# Nanobody variants against a Mesotoga coil containing protein

The target is a coil containing protein from Mesotoga.

Target sequence: MIIVSKEELLAFKKLDLLYQMNLLQEQSVRLERKYDCSLEEFRSLVTDSDENYEMWDDLIEWEACNSALLEVRSMLERINAEDIEVR

Starting nanobody, numbered sequentially along the chain: EVQLVESGGGLVQPGGSLTLSCAASGFTFSNYGMAWYRQAPGKKRELVAGVLDSGFLKYMDSVKGRFTISRDNAKNSVYLQMNSLRAEDTAVYYCAARTARRLGILIEYWGQGTLVTVSS

The predicted pose of the binder on its target:
Amino acid sequence: MIIVSKEELLAFKKLDLLYQMNLLQEQSVRLERKYDCSLEEFRSLVTDSDENYEMWDDLIEWEACNSALLEVRSMLERINAEDIEVR
Amino acid sequence: EVQLVESGGGLVQPGGSLTLSCAASGFTFSNYGMAWYRQAPGKKRELVAGVLDSGFLKYMDSVKGRFTISRDNAKNSVYLQMNSLRAEDTAVYYCAARTARRLGILIEYWGQGTLVTVSS
Repeated sequence: MIIVSKEELLAFKKLDLLYQMNLLQEQSVRLERKYDCSLEEFRSLVTDSDENYEMWDDLIEWEACNSALLEVRSMLERINAEDIEVR
Repeated sequence: EVQLVESGGGLVQPGGSLTLSCAASGFTFSNYGMAWYRQAPGKKRELVAGVLDSGFLKYMDSVKGRFTISRDNAKNSVYLQMNSLRAEDTAVYYCAARTARRLGILIEYWGQGTLVTVSS
């Protein structure tokens, strides 16, 4: 059995979340550059477009990225406020 | 095991209607965008309609006003109501599920397809 302090667990989780946030932000920026618009604007473009696959696939990816970013940011805020439970 | 099972295809006259169904199993249905694709002989496969868990809807222009996609997360099912059918709607229709499970990696599953023939 390996024993890890609460402080060590928090540090590892925070680093993991920061890494995930960076990757998700890079992906979001890539999609913003590809279409030169925000996600909100992109939703309208997809609705009005007769594109076959590419925009539909990119919307799925962008929506998943946005949802994951919100979740990661929420978890980081909880860690910074020490509003967490170690299990 | 992941399964997508389409049903409801068949032979119908122009102006007729069909309802396609797709029953899904083996994955968390609510995490996936669901869509119907079709492929006619000698043509590229094309997106007919899609629906995200958020309720976002996408239709190809030629089917707007005639086709309606819907999903029922409680039944793990997606439907395509096809009205005012035309000869150009003749194709094999495929149900597909897609999500971004990891950064830059789309996960997709496909059904075997159901044939819709619109002919007088």

All structures and outcomes here come from comparing computed models, and none is measured.

## 1. L52W/L103I

The first mutant adds L52W/L103I to the starting nanobody, our initial template, and predicted binding is much weaker. In the template, binder L52 in CDR2 rests against target W56 and L59, while binder L103 in CDR3 meets target L23. The mutant cannot be placed reliably. Tryptophan may be too bulky at position 52, but either swap could be responsible.

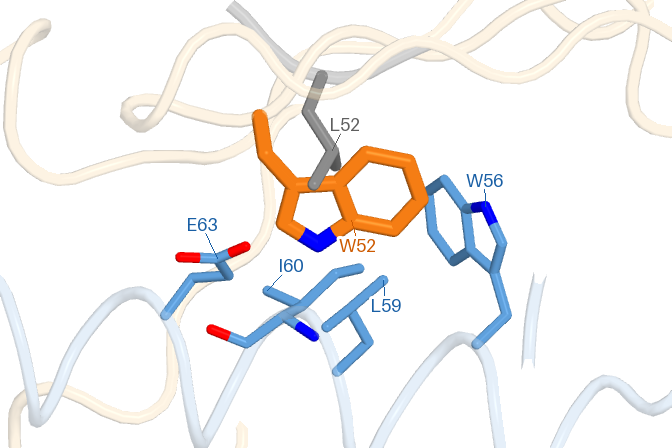
L52W, with the old side chain in gray, the new one in orange, and target W56, L59, I60 and E63 in blue. Throughout, dashed lines are the polar contacts of just the one model drawn; the text counts only contacts that most of the models share.

## 2. F56E/L106W

Predicted binding weakens sharply with F56E/L106W, so the template stays. Binder F56 covers target R43, V46, W56 and L59, whereas binder L106 only grazes target D57 and I60. No dependable complex emerges for the mutant. A charge on that largely nonpolar patch is plausibly costly, though the added tryptophan may also interfere.

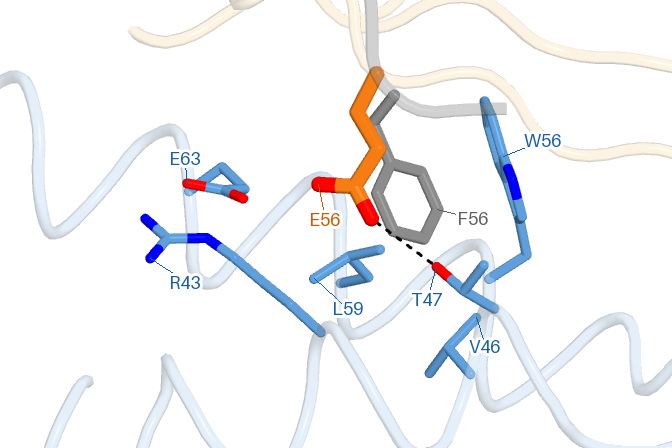
F56E beside target R43, V46, W56 and L59.

## 3. G33A/L103Y

G33A/L103Y gives stronger predicted binding and becomes the template. In CDR1, binder G33 has no stable partner, but the methyl group of A33 reaches target I60. Binder Y103 keeps leucine's contact with target L23 and adds a backbone hydrogen bond to target Q27, while binder A35 loses touch with target W56. Filling a small gap beside the target's isoleucine may help, although this pair alone cannot assign the credit.

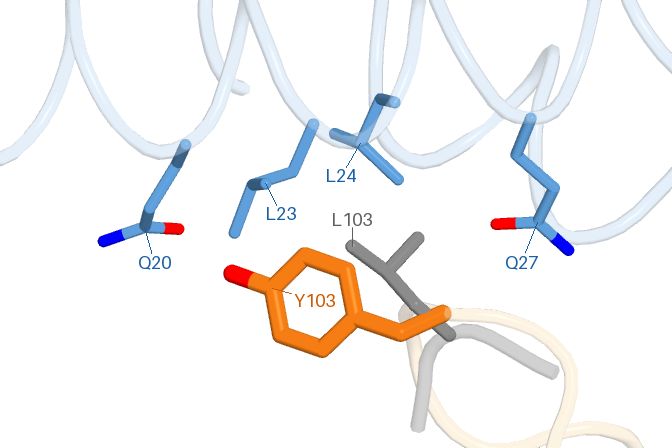
L103Y with target Q20, L23, L24 and Q27.

## 4. V51F

The single swap V51F weakens predicted binding and is dropped. Valine and phenylalanine alike only brush target W56. Elsewhere, binder Y37 gains a hydrogen bond to that tryptophan and binder F56 reaches target T47, so the contacts do not explain the decline.

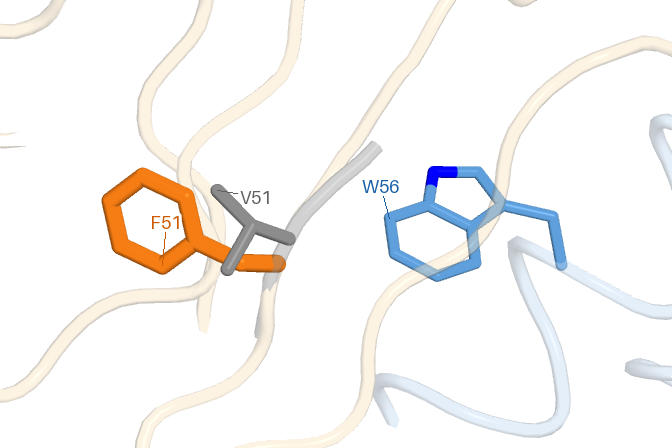
V51F near target W56.

## 5. F56N/Y103V

With F56N/Y103V, binding is predicted to be weaker, and neither swap is kept. Two binder rings disappear: F56, which lies across target R43, V46, W56 and L59, and Y103, which leans on target L23. Lost nonpolar surface is a reasonable explanation, but the mutant's position is too uncertain to show new contacts.

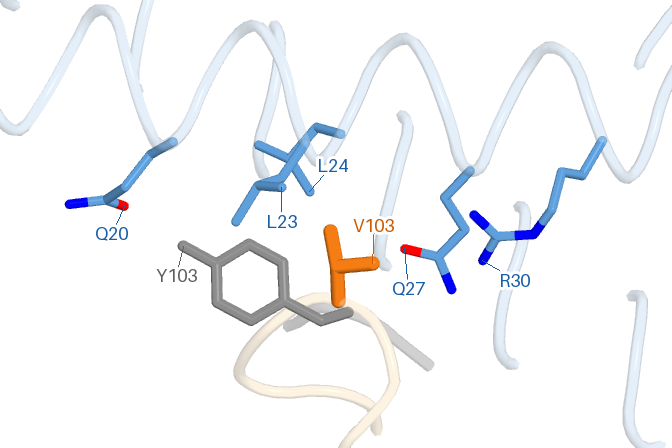
Y103V with target Q20, L23, L24, Q27 and R30.

## 6. F56L/R102G

F56L/R102G strengthens predicted binding, and both swaps enter the template. Binder L56 sits against target R43 and T47, a smaller footprint than phenylalanine's, so an aromatic ring seems unnecessary here. Binder R102 only skims target Q20, and G102 has no lasting contact. These contacts offer no clear reason for the gain.

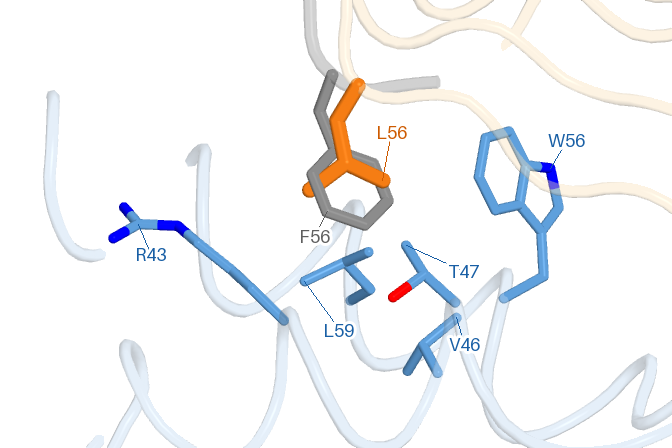
F56L among target R43, V46, T47, W56 and L59.

## 7. L52M/R98N

The L52M/R98N mutant has weaker predicted binding and is set aside. Binder M52 retains leucine's contacts with target W56 and L59, exchanging target E63 for I60. Binder R98 forms a salt bridge with target D57 and a hydrogen bond to target Y53; the shorter, neutral N98 loses both and keeps only the contact with target I60.

Binder Y103 gains a hydrogen bond to target Q20, and binder L106 meets target E61. The missing charge pair may outweigh these additions, though methionine could share the blame.

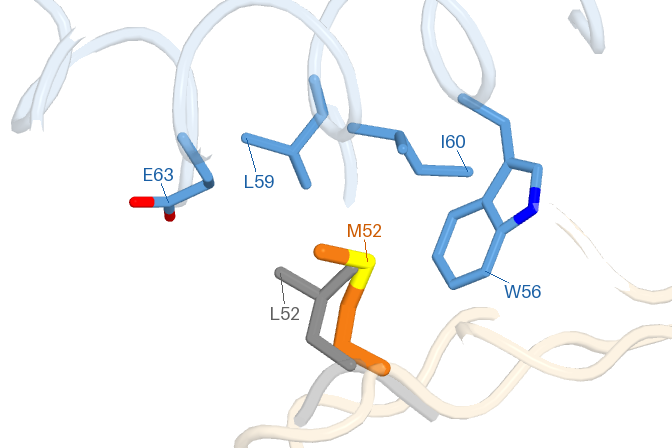
L52M against target W56, L59, I60 and E63.

## 8. G50R/L52D

G50R/L52D makes predicted binding far weaker, leaving the template unchanged. Binder G50 lies at the edge of target W56, and binder L52 touches target W56, L59 and E63. The mutant finds no convincing placement. Arginine may crowd the space that glycine leaves, while aspartate would bring a negative charge close to nonpolar side chains and a glutamate.

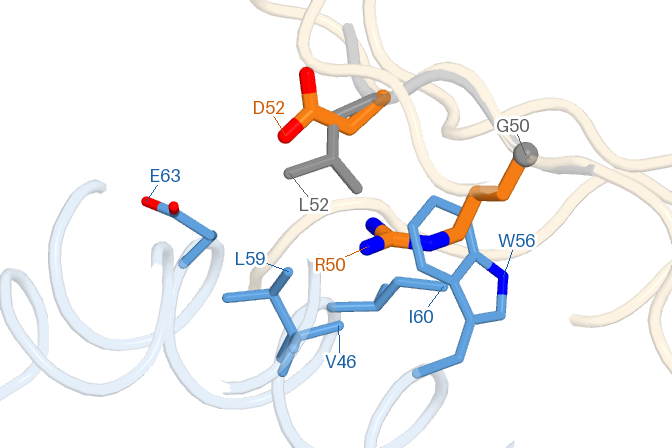
G50R/L52D laid onto the template's pose, with target V46, W56, L59, I60 and E63.

## 9. R98K/G102R

Stronger predicted binding follows R98K/G102R, and this mutant becomes the template. Binder K98 gives up arginine's hydrogen bond to target Y53 but preserves the salt bridge with target D57 and the contact with target I60. This suggests that positive charge matters more there than arginine itself. The restored binder R102 has no consistent partner, and binder L106 picks up target E61. Which swap brings the gain is unresolved.

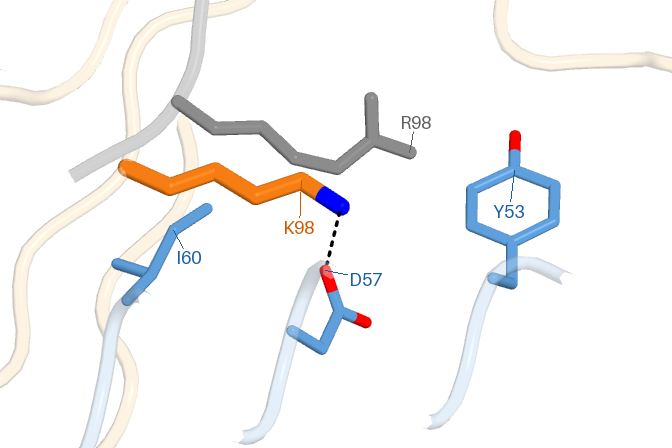
R98K with target Y53, D57 and I60.

## 10. Y103L

Y103L leaves predicted binding essentially unchanged, and the template keeps tyrosine. In this background, binder Y103 has no persistent contact, while L103 lies against target Q20. The tolerance hints that alanine contributes more than tyrosine in G33A/L103Y, although the two backgrounds differ.

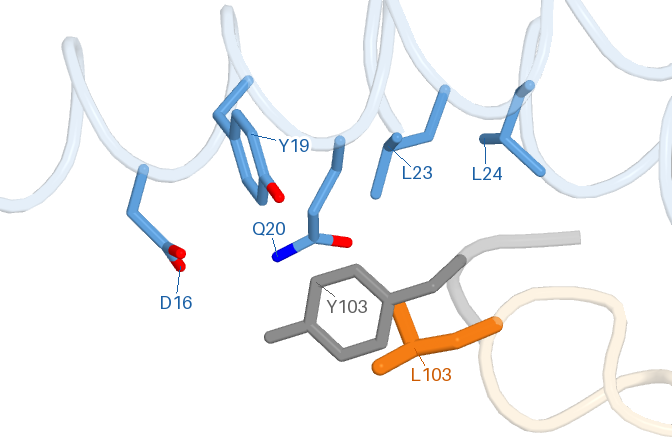
Y103L near target Y19, Q20, L23 and L24.

## 11. A33F/L52V

For A33F/L52V, predicted binding is much weaker, and the pair is discarded. Binder A33 fits against target I60, and binder L52 spans target W56, L59 and E63. The mutant's contacts cannot be read with confidence. Phenylalanine may overfill a space suited to a methyl group, and the shorter, beta-branched valine may lack leucine's reach.

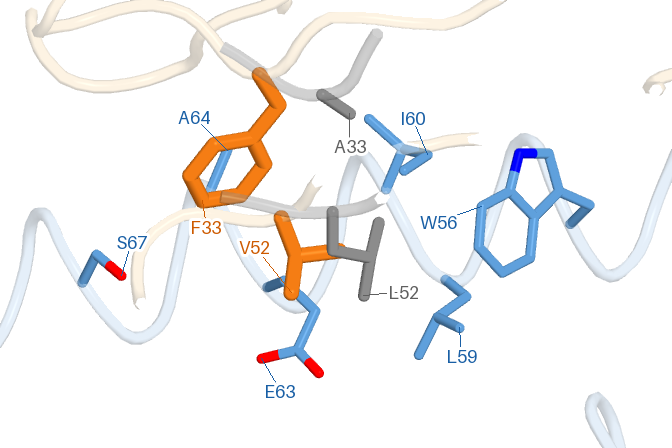
A33F/L52V with target W56, L59, I60, E63 and A64.

## 12. G50Y/L52K

G50Y/L52K greatly weakens predicted binding, so the template stands. No trustworthy arrangement of the chains results. Tyrosine introduces a large ring where binder G50 just reaches target W56, and lysine puts a charge where binder L52 meets target W56 and L59. Crowding or charge burial could explain the result, even with target E63 nearby as a possible partner for lysine.

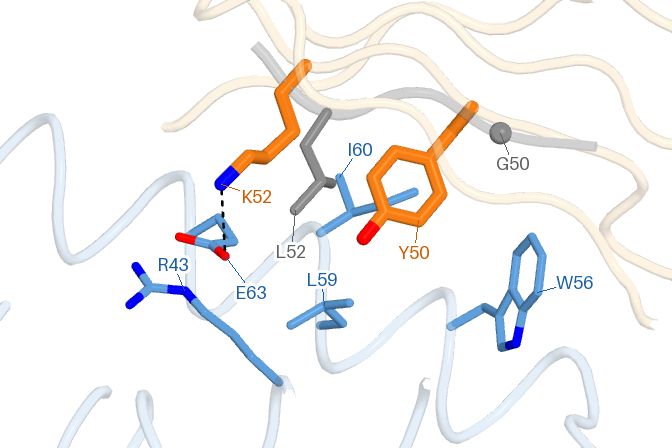
G50Y/L52K beside target R43, W56, L59, I60 and E63.

## 13. L56D

On its own, L56D gives far weaker predicted binding and is rejected. Binder L56 rests on target R43 and T47, but D56 holds neither, despite the arginine's opposite charge. The loss spreads: binder K58 no longer hydrogen bonds to the backbone of target V46 and S49, and binder D61 loses its backbone hydrogen bond to target D50. A nonpolar residue at binder position 56 thus appears to help seat the neighboring stretch of the nanobody.

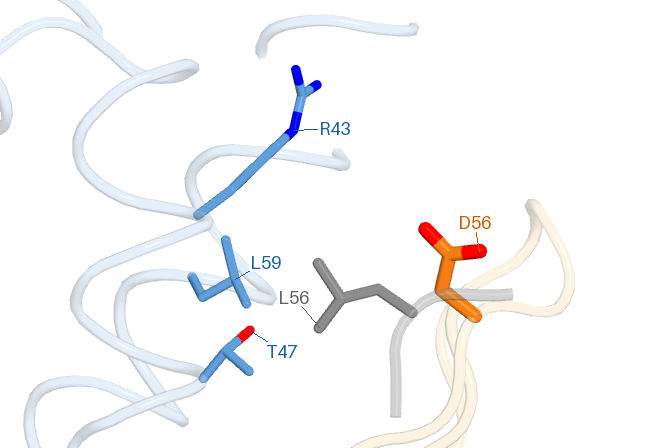
L56D with target R43, T47 and L59.

## 14. R101S

Predicted binding is stronger with R101S, which joins the template. Both arginine and serine make only glancing contact with target A64, and the differences appear nearby. Binder R102 gains a hydrogen bond to target Q20 and a contact with target A68, binder Y103 reaches target L24, and binder L106 leaves target E61. The smaller residue may let CDR3 settle so that its neighbors engage the target better.

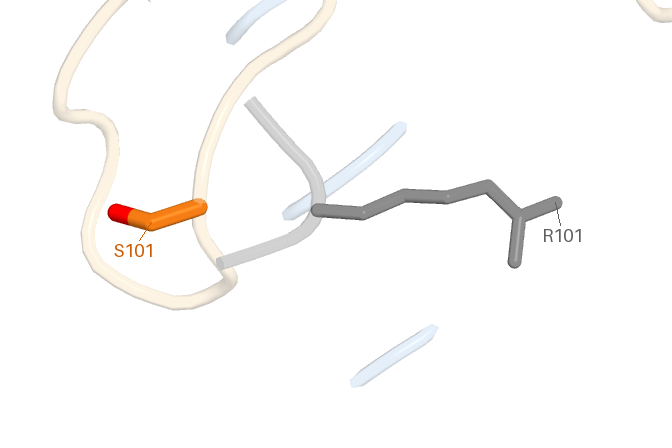
R101S, with the old binder laid onto the new pose and no target residue close enough to draw.

## 15. M34I/L52P

M34I/L52P is predicted to bind much more weakly and is not carried forward. Binder residue 34 scarcely meets target W56 in either form, and binder P52 still touches target W56 and L59. Binder A35 and Y37 gain interactions with target W56, and binder S54 hydrogen bonds to target E63. Meanwhile, binder L56 loses target T47, and binder A100 loses target I60 and E61. Proline's constrained backbone may shift the fit, but these mixed changes do not clearly account for so large a decline.

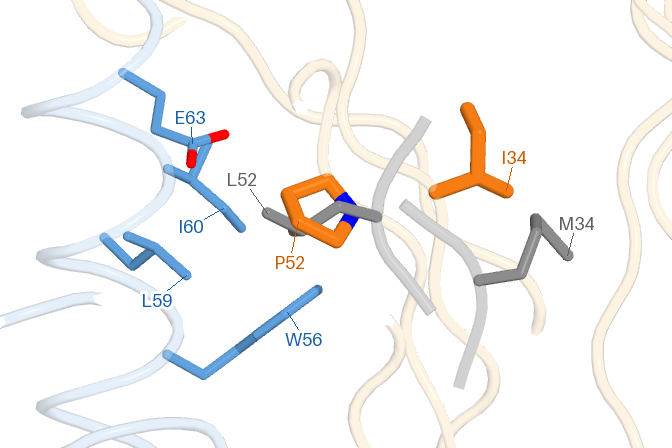
M34I/L52P with target W56, L59, I60 and E63.

## 16. A33G/L52S

A33G/L52S yields weaker predicted binding, and the template is retained. Without its methyl group, binder residue 33 hardly reaches target I60, and binder K98 and A100 also lose that residue. Binder S52 trades leucine's contacts with target W56 and L59 for a hydrogen bond to target E63, which also bonds to binder S54 but lies near the like-charged binder D53. Binder L56 gains target L59, while binder Y103 loses target L24. The new polar bonds seem a poor substitute for nonpolar packing.

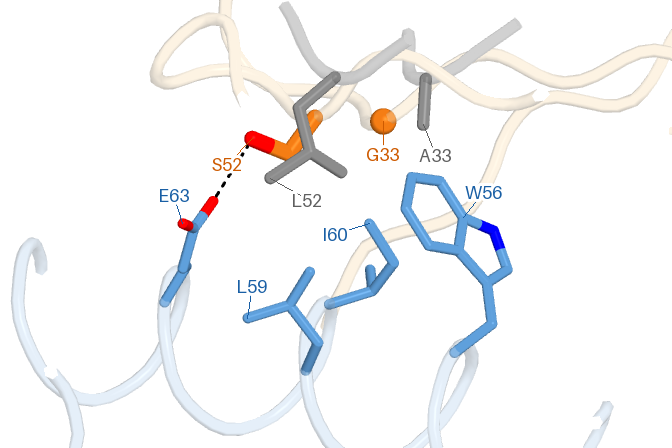
A33G/L52S beside target W56, L59, I60 and E63.

## What the target wants from a binder

The best design is the template from mutant 14, which differs from the start by G33A/F56L/R98K/R101S/L103Y. Its predicted binding is far stronger than the starting nanobody's, and its interface is modelled with moderate confidence.

Its sequence: EVQLVESGGGLVQPGGSLTLSCAASGFTFSNYAMAWYRQAPGKKRELVAGVLDSGLLKYMDSVKGRFTISRDNAKNSVYLQMNSLRAEDTAVYYCAAKTASRYGILIEYWGQGTLVTVSS

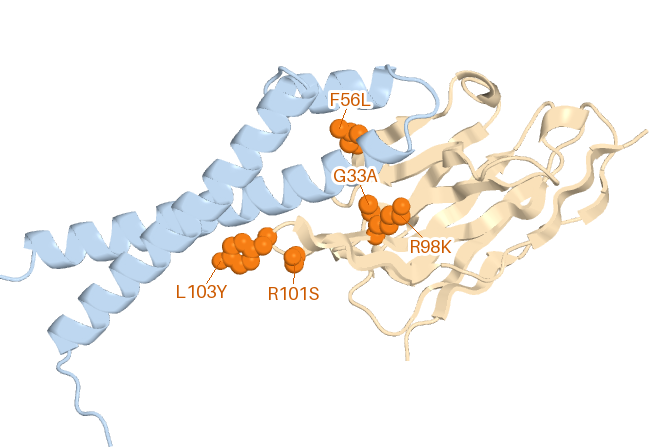
The whole final complex, with the target in pale blue, the binder in pale orange and side chains that differ from the start as orange spheres.

The predictions favor closely fitted nonpolar side chains over target W56, L59 and I60, supplied by binder L47, L52 and A33, with glycine retained at binder position 50. Every mutant replacing L52 has weaker predicted binding, although each carries a second swap. Binder position 56 suits leucine or phenylalanine beside target R43.

Around this patch, the models favor a positive side chain at binder position 98 to pair with target D57. They also retain the hydrogen bonds from binder K58 and D61 to the target's V46 to D50 stretch. In CDR3, serine is preferred to arginine at 101, and either tyrosine or leucine serves at 103. In the best design, binder R102 reaches target Q20 and A68 and forms a salt bridge with target E71.

The predictions argue against acidic or small polar residues at binder position 56, most directly aspartate, and against phenylalanine at 51. On the less certain evidence of paired swaps, they also discourage bulk at 33 or 50, replacing the leucine at 52 and removing the charge at 98.